The target is a type 11 methyltransferase, or possibly one domain of it. The site is a patch of β-strands and the loops around them.

Target sequence: MTIALDLGCGANPRNHYKADSFMALDQFPVLEIVSDWYLQADLVWEPIPLGDNSVDYVTAFDFIEHIPRVVYVDKQAKYPFIDLMNEIWRVLVPGGFFYSSTPAFPHAAAFQDPTHVNIITPDTWGEYFDDKKRWASVYGFKGAFHIQSMGYLNQHLQCEMRKVSV

Starting binder, a 69-residue minibinder: GLAEELRMLNVLLYVLANDIKMFNKYFDLYLTDGAHKEKNLQHTIYWAKAIAKDIREIKAQIKRVKAAQ

Structure prediction before any mutation:
């Protein structure tokens, strides 16, 4: 039995991996969503409401670009993108996959929407959240991902990565 | 096997907890936010139905856990 979680799904959740059980998550109430389960959370401020090693797959379509890199609360920095990546790694089973599709540098699609606050490049995945360089660990990332594949499709960077041990 | 059935039960318990949280949120708004009373009632009822579904699924999953022991 495989389980998938689609993050920031809006009204259009996607079971990309065709998992046996499919969960959708968004911060806004959508009462007619088509999934086995629906979770409501604001992932800028809240953890993914699941335990460690819970799901085989996590997906994010047109979502990551909306997650701020830094916010300041009472003069203290919070890193919501780092926090989210820690949560994705935490909730995945060992060897589970995270797939993302996001408008990305150098395409205008990454910049033109006024709600895009997180510009993604290939090296964001390949050198910061990866299992070799892991530069995000300097900023509190506690996981590691092995990059399975990465490439552009329609101005969107597609990246599949596997949860590995640190 | 047993570990797999326990993993599924753990997931269902987290789903229930989230649904209860959302029910409580919208019920409080239904009582306190007169401007959006009908919308908040619709959400309250939705989450109540989700909780009922969760309870049925959890009961079925507990039987699967017992069978896997």
């Amino acid at each position: 039995m495989t389980i998938a979680l689609d993050l920031g799904c809006g009204a259009n959740p996607r079971n990309h991996y065709k998992a046996d059980s499919f969960m959708a998550l968004d911060q806004f109430p959508v009462l007619e969503i088509v999934s086995d389960w629906y979770l409501q959370a604001d992932l800028v401020w809240e953890p993914i409401p699941l335990g460690d090693n819970s799901v085989d797959y996590v997906t994010a379509f047109d979502f990551i670009e909306h997650i701020p890199r830094v916010v300041y609360v009472d003069k203290q920095a919070k890193y919501p993108f780092i926090d989210l990546m820690n949560e994705i790694w935490r909730v995945l089973v060992p060897g589970g996959f995270f797939y993302s599709s996001t408008p990305a540098f150098p395409h205008a699609a990454a910049f033109q929407d006024p709600t895009h606050v997180n510009i993604i490049t290939p090296d964001t995945w390949g050198e910061y959240f990866d299992d070799k360089k892991r530069w995000a660990s300097v900023y509190g990332f506690k996981g590691a991902f092995h990059i399975q594949s990465m490439g552009y499709l329609n101005q969107h960077l597609q990246c599949e990565m596997r949860k590995v041990s640190v | 096997g047993l570990a797999e059935e326990l993993r599924m039960l753990n997931v269902l318990l987290y789903v229930l907890a989230n649904d209860i949280k959302m029910f409580n949120k919208y019920f409080d708004l239904y009582l306190t936010d007169g401007a959006h009373k009908e919308k908040n009632l619709q959400h309250t009822i939705y989450w109540a139905k989700a909780i009922a579904k969760d309870i049925r699924e959890i009961k079925a999953q507990i039987k699967r856990v017992k069978a896997a022991q």

The target's strands supply Ile3, Met23 and the run from Trp37 to Gln40, while its loops include Pro29 to Leu31, Glu46, and Pro49 to Asp56. The binder lays two helices against this surface. All structures and outcomes here are computational predictions, not experimental measurements. Each step mutates the template, meaning the best binder so far, and the mutant is compared with it.

The first step is Val11→Asn, in helix 1, where the valine rests against the target's Met23 and Ser54. The design ranks worse. Asparagine hydrogen-bonds to the Ser54 backbone but leaves Met23, and the binder's Arg7 loses its hold on the target's Met1 and Val93. A polar amide is probably a poor substitute for a nonpolar group beside methionine.

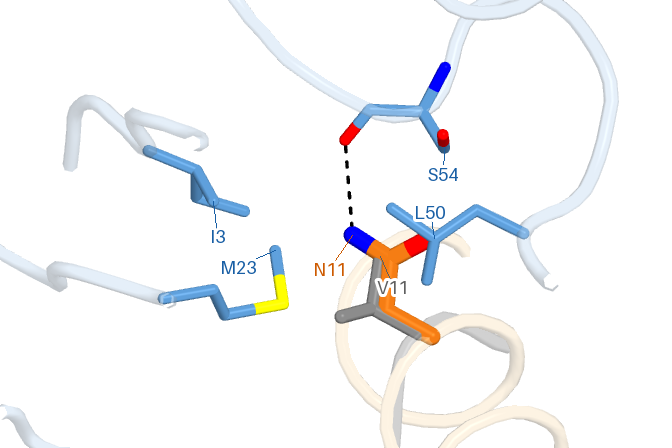
Val11→Asn with the target's Ile3, Met23, Leu50 and Ser54; in the close-ups the old side chain is gray, the new one orange and target residues blue. Only one of the repeated predictions is pictured each time, with dashes for its possible hydrogen bonds; the text goes by what most predictions agree on, which may be fewer bonds.

Leu12→Pro replaces a helix 1 leucine that lies against the target's Trp37. Predicted binding is far weaker. Proline makes no lasting contact, and the hydrogen bond from the binder's Glu57 to Trp37 disappears. Lacking a backbone NH, proline also tends to distort a helix, which likely adds to the cost of losing the leucine.

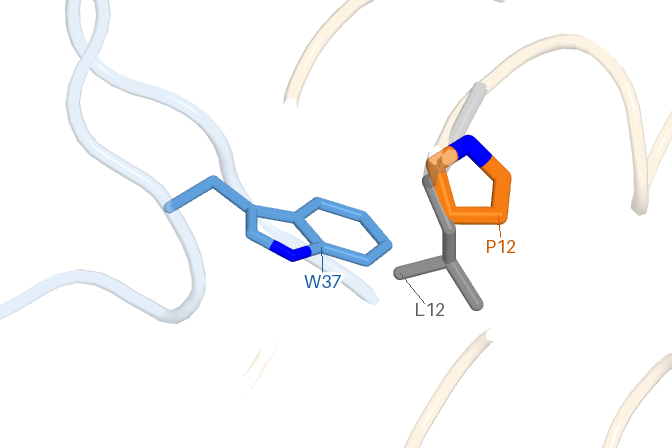
Leu12→Pro with the target's Trp37.

Val11→Ile adds a methylene to the side chain touching the target's Met23 and Ser54. The ranking is essentially unchanged, so valine stays. Isoleucine keeps both partners, although some contacts elsewhere lapse. Taken with the asparagine result, this suggests that nonpolar character matters more here than a little extra size.

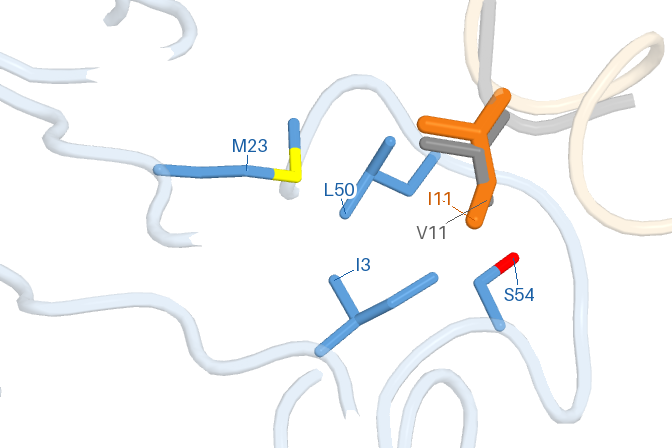
Val11→Ile with the target's Ile3, Met23, Leu50 and Ser54.

Asn18→Asp alters a helix 1 residue that touches the target's Leu39 and hydrogen-bonds to the Gln40 backbone. Predicted binding weakens. Aspartate retains both interactions, but the salt bridge from the binder's Lys21 to the target's Glu46 is lost, as is the bond from the binder's Tyr26 to Gln40. The new negative charge may compete for the lysine or repel Glu46.

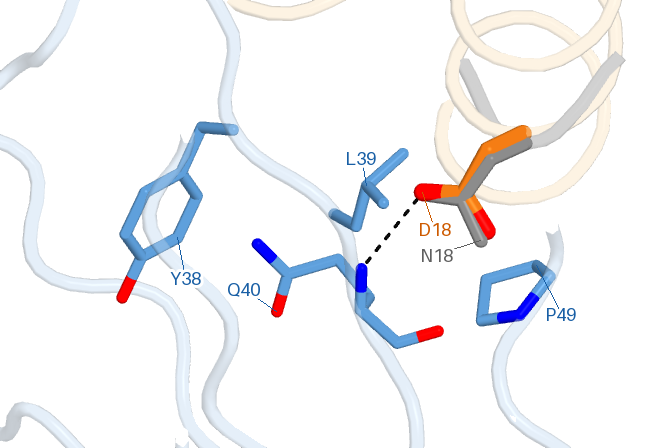
Asn18→Asp with the target's Tyr38, Leu39, Gln40 and Pro49.

In helix 2, Gln42→Lys changes a residue that leans on the target's Leu31. This ranks about level with the template and is not kept. Lysine only grazes Leu31, so the glutamine's contact appears to contribute little.

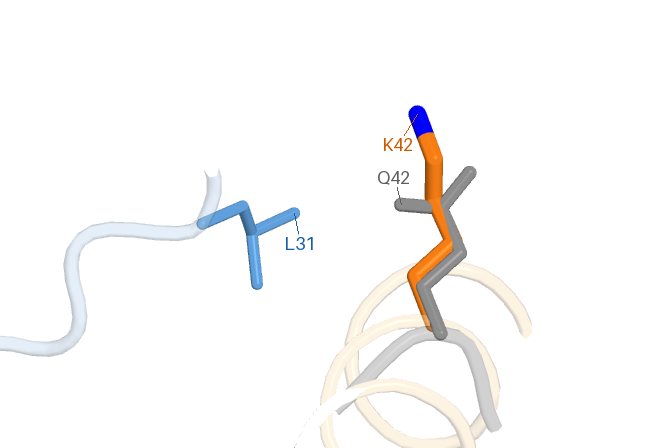
Gln42→Lys with the target's Leu31.

Gln42→Glu puts the opposite charge in place of the same glutamine beside Leu31. Predicted binding hardly moves, and glutamine remains. Glutamate preserves the contact. With either charge tolerated, the position is probably peripheral and largely open to solvent.

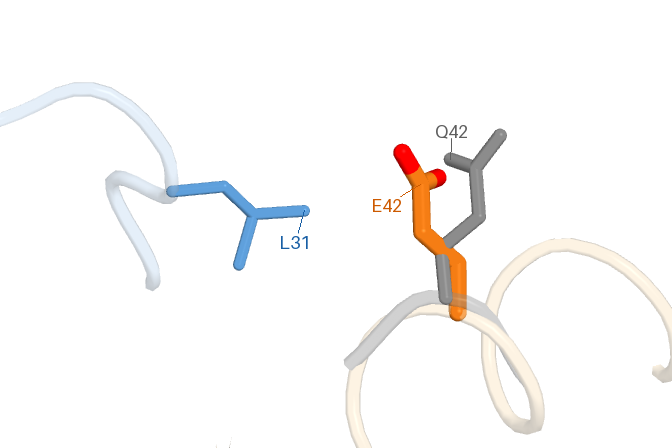
Gln42→Glu with the target's Leu31.

Tyr14→Arg swaps out a helix 1 ring that covers the target's Pro49, Leu50 and Gly51. The mutant ranks worse. Arginine still reaches Leu50 and Gly51, but not Pro49. Aromatic rings sit well against proline, and a flexible charged chain likely covers this uncharged stretch less effectively.

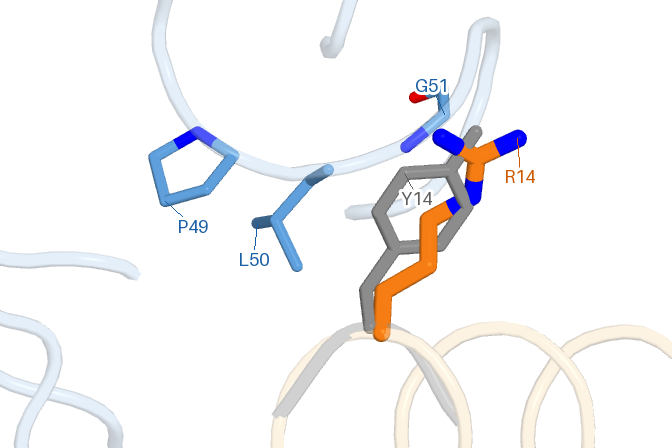
Tyr14→Arg with the target's Pro49, Leu50 and Gly51.

Asn18→Glu returns to the asparagine that contacts the target's Leu39 and the Gln40 backbone. The design ranks far worse. Glutamate touches Leu39 and Pro49 but forms no backbone hydrogen bond, and the binder's Lys21 again parts from the target's Glu46. Both acids therefore seem to disturb that salt bridge, with the longer one also giving up the bond that aspartate preserves.

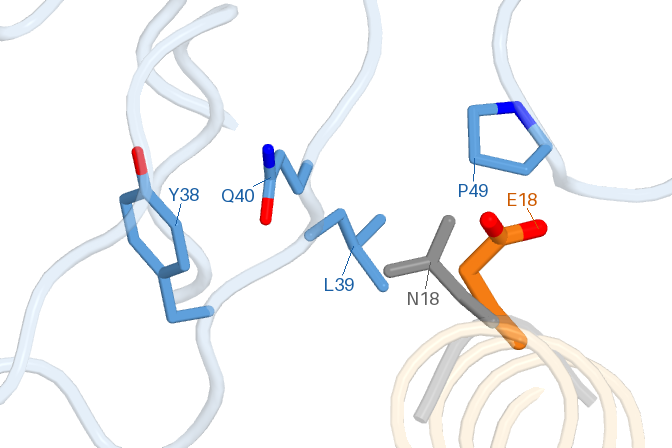
Asn18→Glu with the target's Tyr38, Leu39, Gln40 and Pro49.

His43→Phe exchanges a helix 2 histidine that sits against the target's Pro29. Predicted binding is stronger, and this design becomes the template. Phenylalanine spans both Pro29 and Leu31, while the binder's Glu57 now also nestles against the target's Trp37. A fully nonpolar ring plausibly suits this hydrophobic loop better than the polar imidazole does.

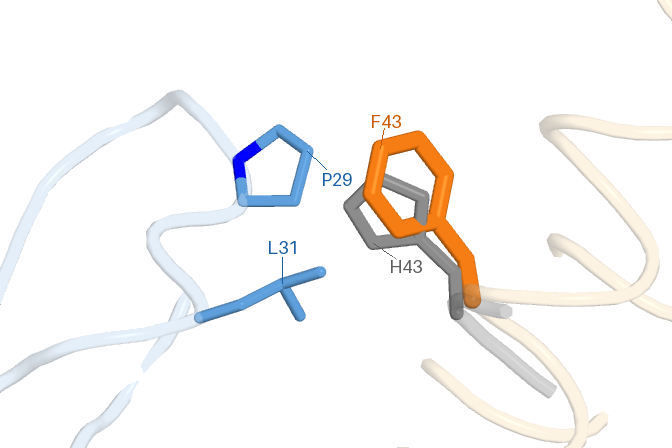
His43→Phe with the target's Pro29 and Leu31.

On the Phe43 template, Met22→Leu replaces a helix 1 methionine lying along the target's Gln40. It ranks worse. Leucine still touches Gln40, but the binder's nearby Tyr26 no longer presses against that residue. The branched side chain may fit less easily here than the slender, flexible methionine.

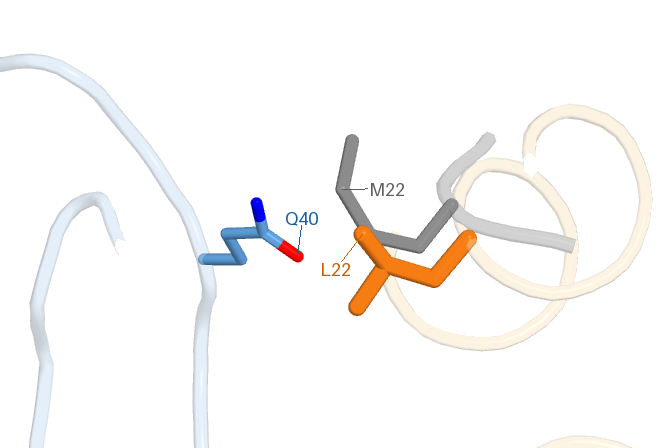
Met22→Leu with the target's Gln40.

Arg7→Lys involves a well-connected helix 1 residue: the arginine hydrogen-bonds to the backbones of the target's Met1 and Ser54, forms a salt bridge with Asp56 and touches Val93. The result is weaker predicted binding. Lysine merely brushes Asn53, Ser54 and Val93. Positive charge alone seems insufficient, probably because arginine's broad guanidinium group can serve several acceptors at once.

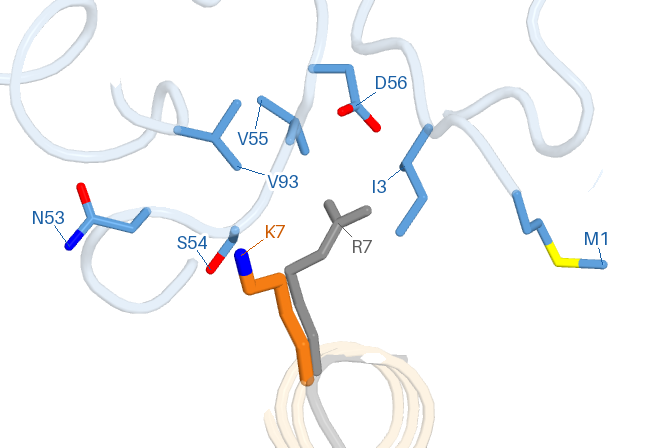
Arg7→Lys with target residues including Met1, Asn53, Ser54, Asp56 and Val93.

Tyr26→Phe removes the hydroxyl from a helix 1 residue that touches the target's Pro29 and Gln40 and hydrogen-bonds to the latter. There is no appreciable change in rank, and tyrosine is retained. Phenylalanine keeps only the Pro29 contact, which suggests that this link to Gln40 is dispensable.

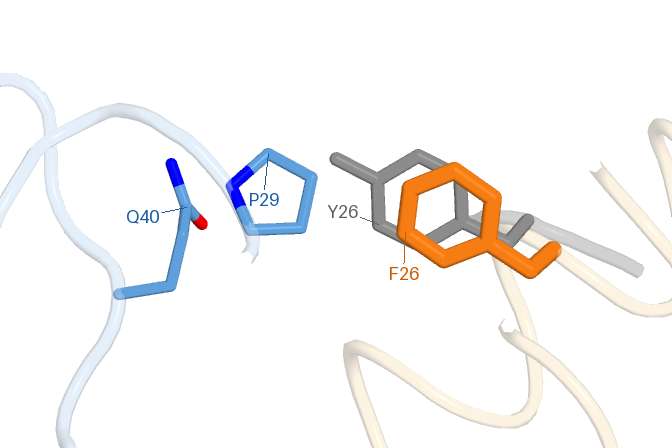
Tyr26→Phe with the target's Pro29 and Gln40.

Trp47→Arg replaces a bulky helix 2 ring resting on the target's Tyr38 and Gln40. The design ranks better and takes over as the template, now carrying Phe43 and Arg47. Arginine hydrogen-bonds to Gln40, and the binder's Phe43 and Tyr46 both gain contact with the target's Val30. The new bond could help, or removing the indole could let helix 2 settle closer to the loop; this step alone cannot separate the two.

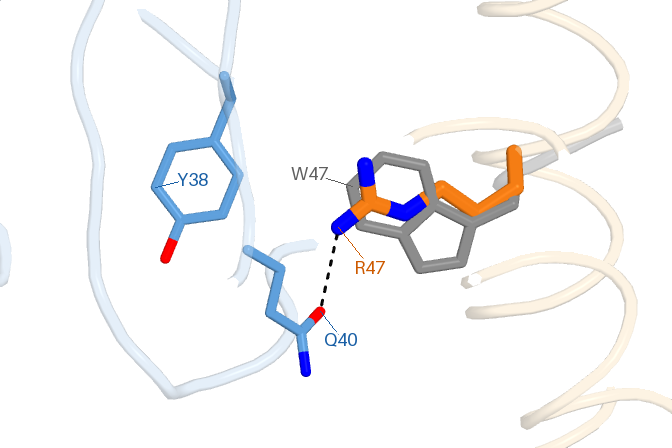
Trp47→Arg with the target's Tyr38 and Gln40.

Asp19→Ile changes a helix 1 aspartate that only skims the target's Tyr38. Predicted binding becomes much weaker. Isoleucine finds no stable partner on the target, and contacts shift around it: the binder's Phe43 leaves Pro29, Tyr46 leaves Val30, and Arg47 moves against Tyr38. The aspartate's own slight contact does not explain so large a loss. It may instead help position neighboring binder side chains, perhaps Arg47.

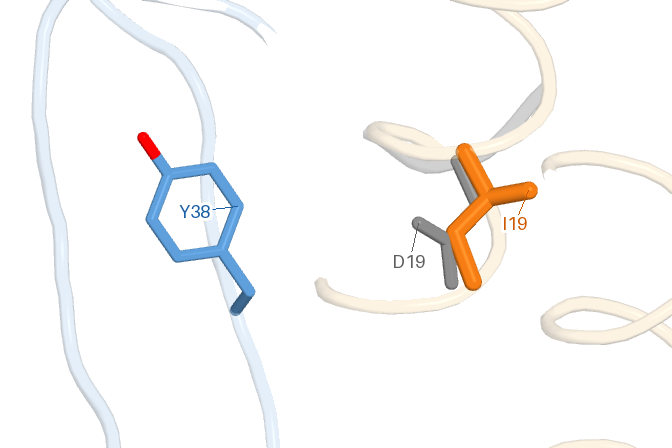
Asp19→Ile with the target's Tyr38.

Val15→Ile enlarges a helix 1 residue that, in this template, touches the target's Trp37. The two designs rank about equally, so the template stands. Isoleucine additionally reaches Met23 and Leu39, but the binder's Glu57 loses its interactions with Trp37. The gains and losses may cancel.

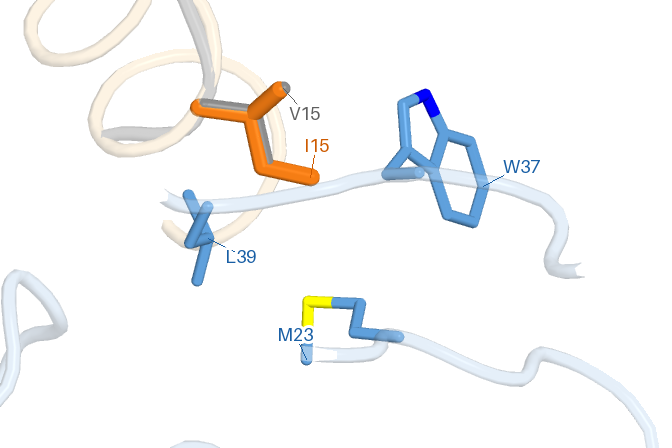
Val15→Ile with the target's Met23, Trp37 and Leu39.

Val15→Leu gives a different shape to the same side chain next to Trp37. Predicted binding is much as before, and valine is kept. Leucine touches Trp37 and Leu39 with no loss of contacts elsewhere. The spot appears to accept any of these aliphatic residues, and extra contact does not by itself improve the ranking.

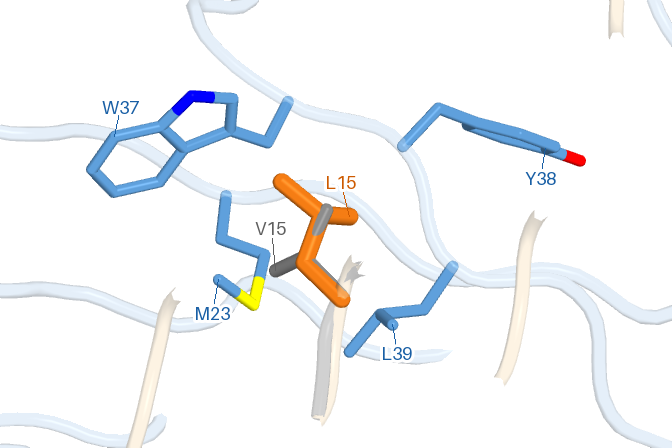
Val15→Leu with the target's Met23, Trp37, Tyr38 and Leu39.

Arg47→Tyr puts a ring in place of the arginine that hydrogen-bonds to the target's Gln40. This one ranks worse. Tyrosine also bonds to Gln40, yet the binder's Phe43 and Tyr46 both lose the target's Val30. The hydrogen bond is evidently not enough, and tyrosine, like tryptophan, may keep helix 2 from seating against the loop.

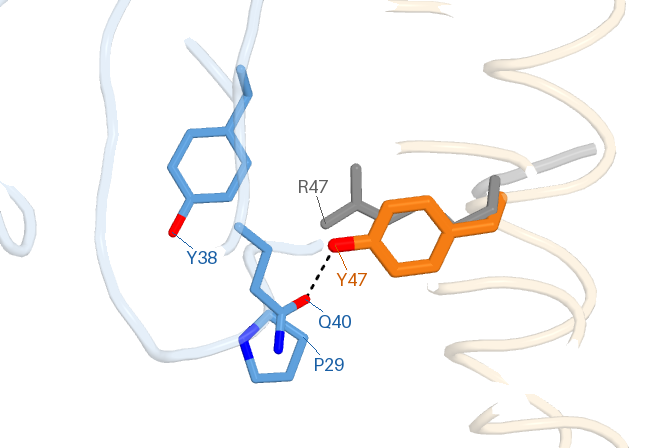
Arg47→Tyr with the target's Pro29, Tyr38 and Gln40.

Arg47→Lys keeps the charge of that Gln40-bonded arginine but changes the group carrying it. Predicted binding is comparable, and arginine stays. Lysine makes only glancing contact with Tyr38 and Gln40; the binder's Phe43 loses Val30, while Tyr46 keeps it. Across all the variants at this position, a flexible, positively charged chain seems to matter more than the bond to Gln40.

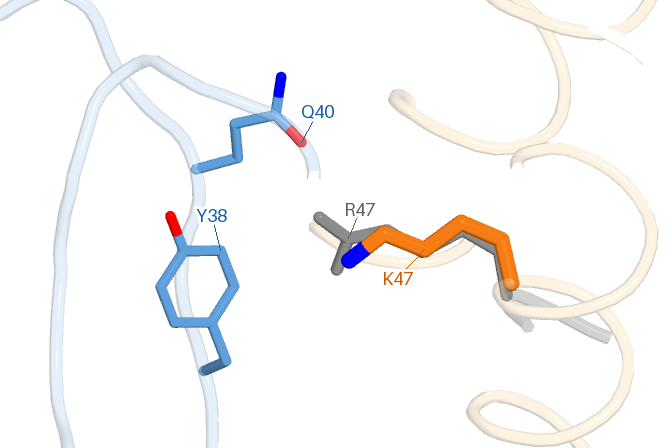
Arg47→Lys with the target's Tyr38 and Gln40.

The best design overall is His43→Phe/Trp47→Arg. It ranks far better than the starting binder, and its interface is predicted with confidence.

Final sequence: GLAEELRMLNVLLYVLANDIKMFNKYFDLYLTDGAHKEKNLQFTIYRAKAIAKDIREIKAQIKRVKAAQ

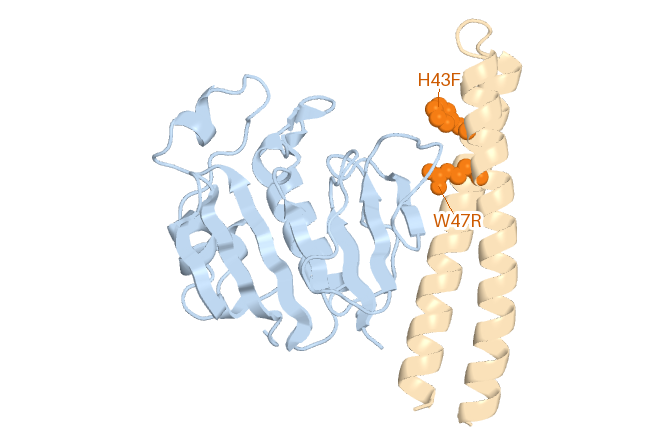
The whole final complex, with the target pale blue, the binder pale orange and the side chains that differ from the start as orange spheres.

Along helix 1, the predictions favor arginine at binder position 7 to engage the target's Asp56 and nearby backbone, and nonpolar side chains at 11, 12 and 15 against Met23 and Trp37. They favor tyrosine at 14 over the Pro49 loop, and neutral asparagine at 18 bonded to the Gln40 backbone, with Lys21 left paired to the target's Glu46. Methionine is preferred to leucine at 22, and Asp19 is worth keeping despite its minimal contact.

On helix 2, they favor phenylalanine at 43 against the target's Pro29, Val30 and Leu31, with arginine or lysine at 47. The binder's Tyr46, Lys53 and Glu57 also contact the target, but their importance is untested. Position 42 tolerates either charge, and 26, back on helix 1, accepts tyrosine or phenylalanine. The predictions argue against lysine at 7, asparagine at 11, proline at 12, arginine at 14 and a large aromatic ring at 47, and they penalize acids at 18, especially glutamate, and isoleucine at 19.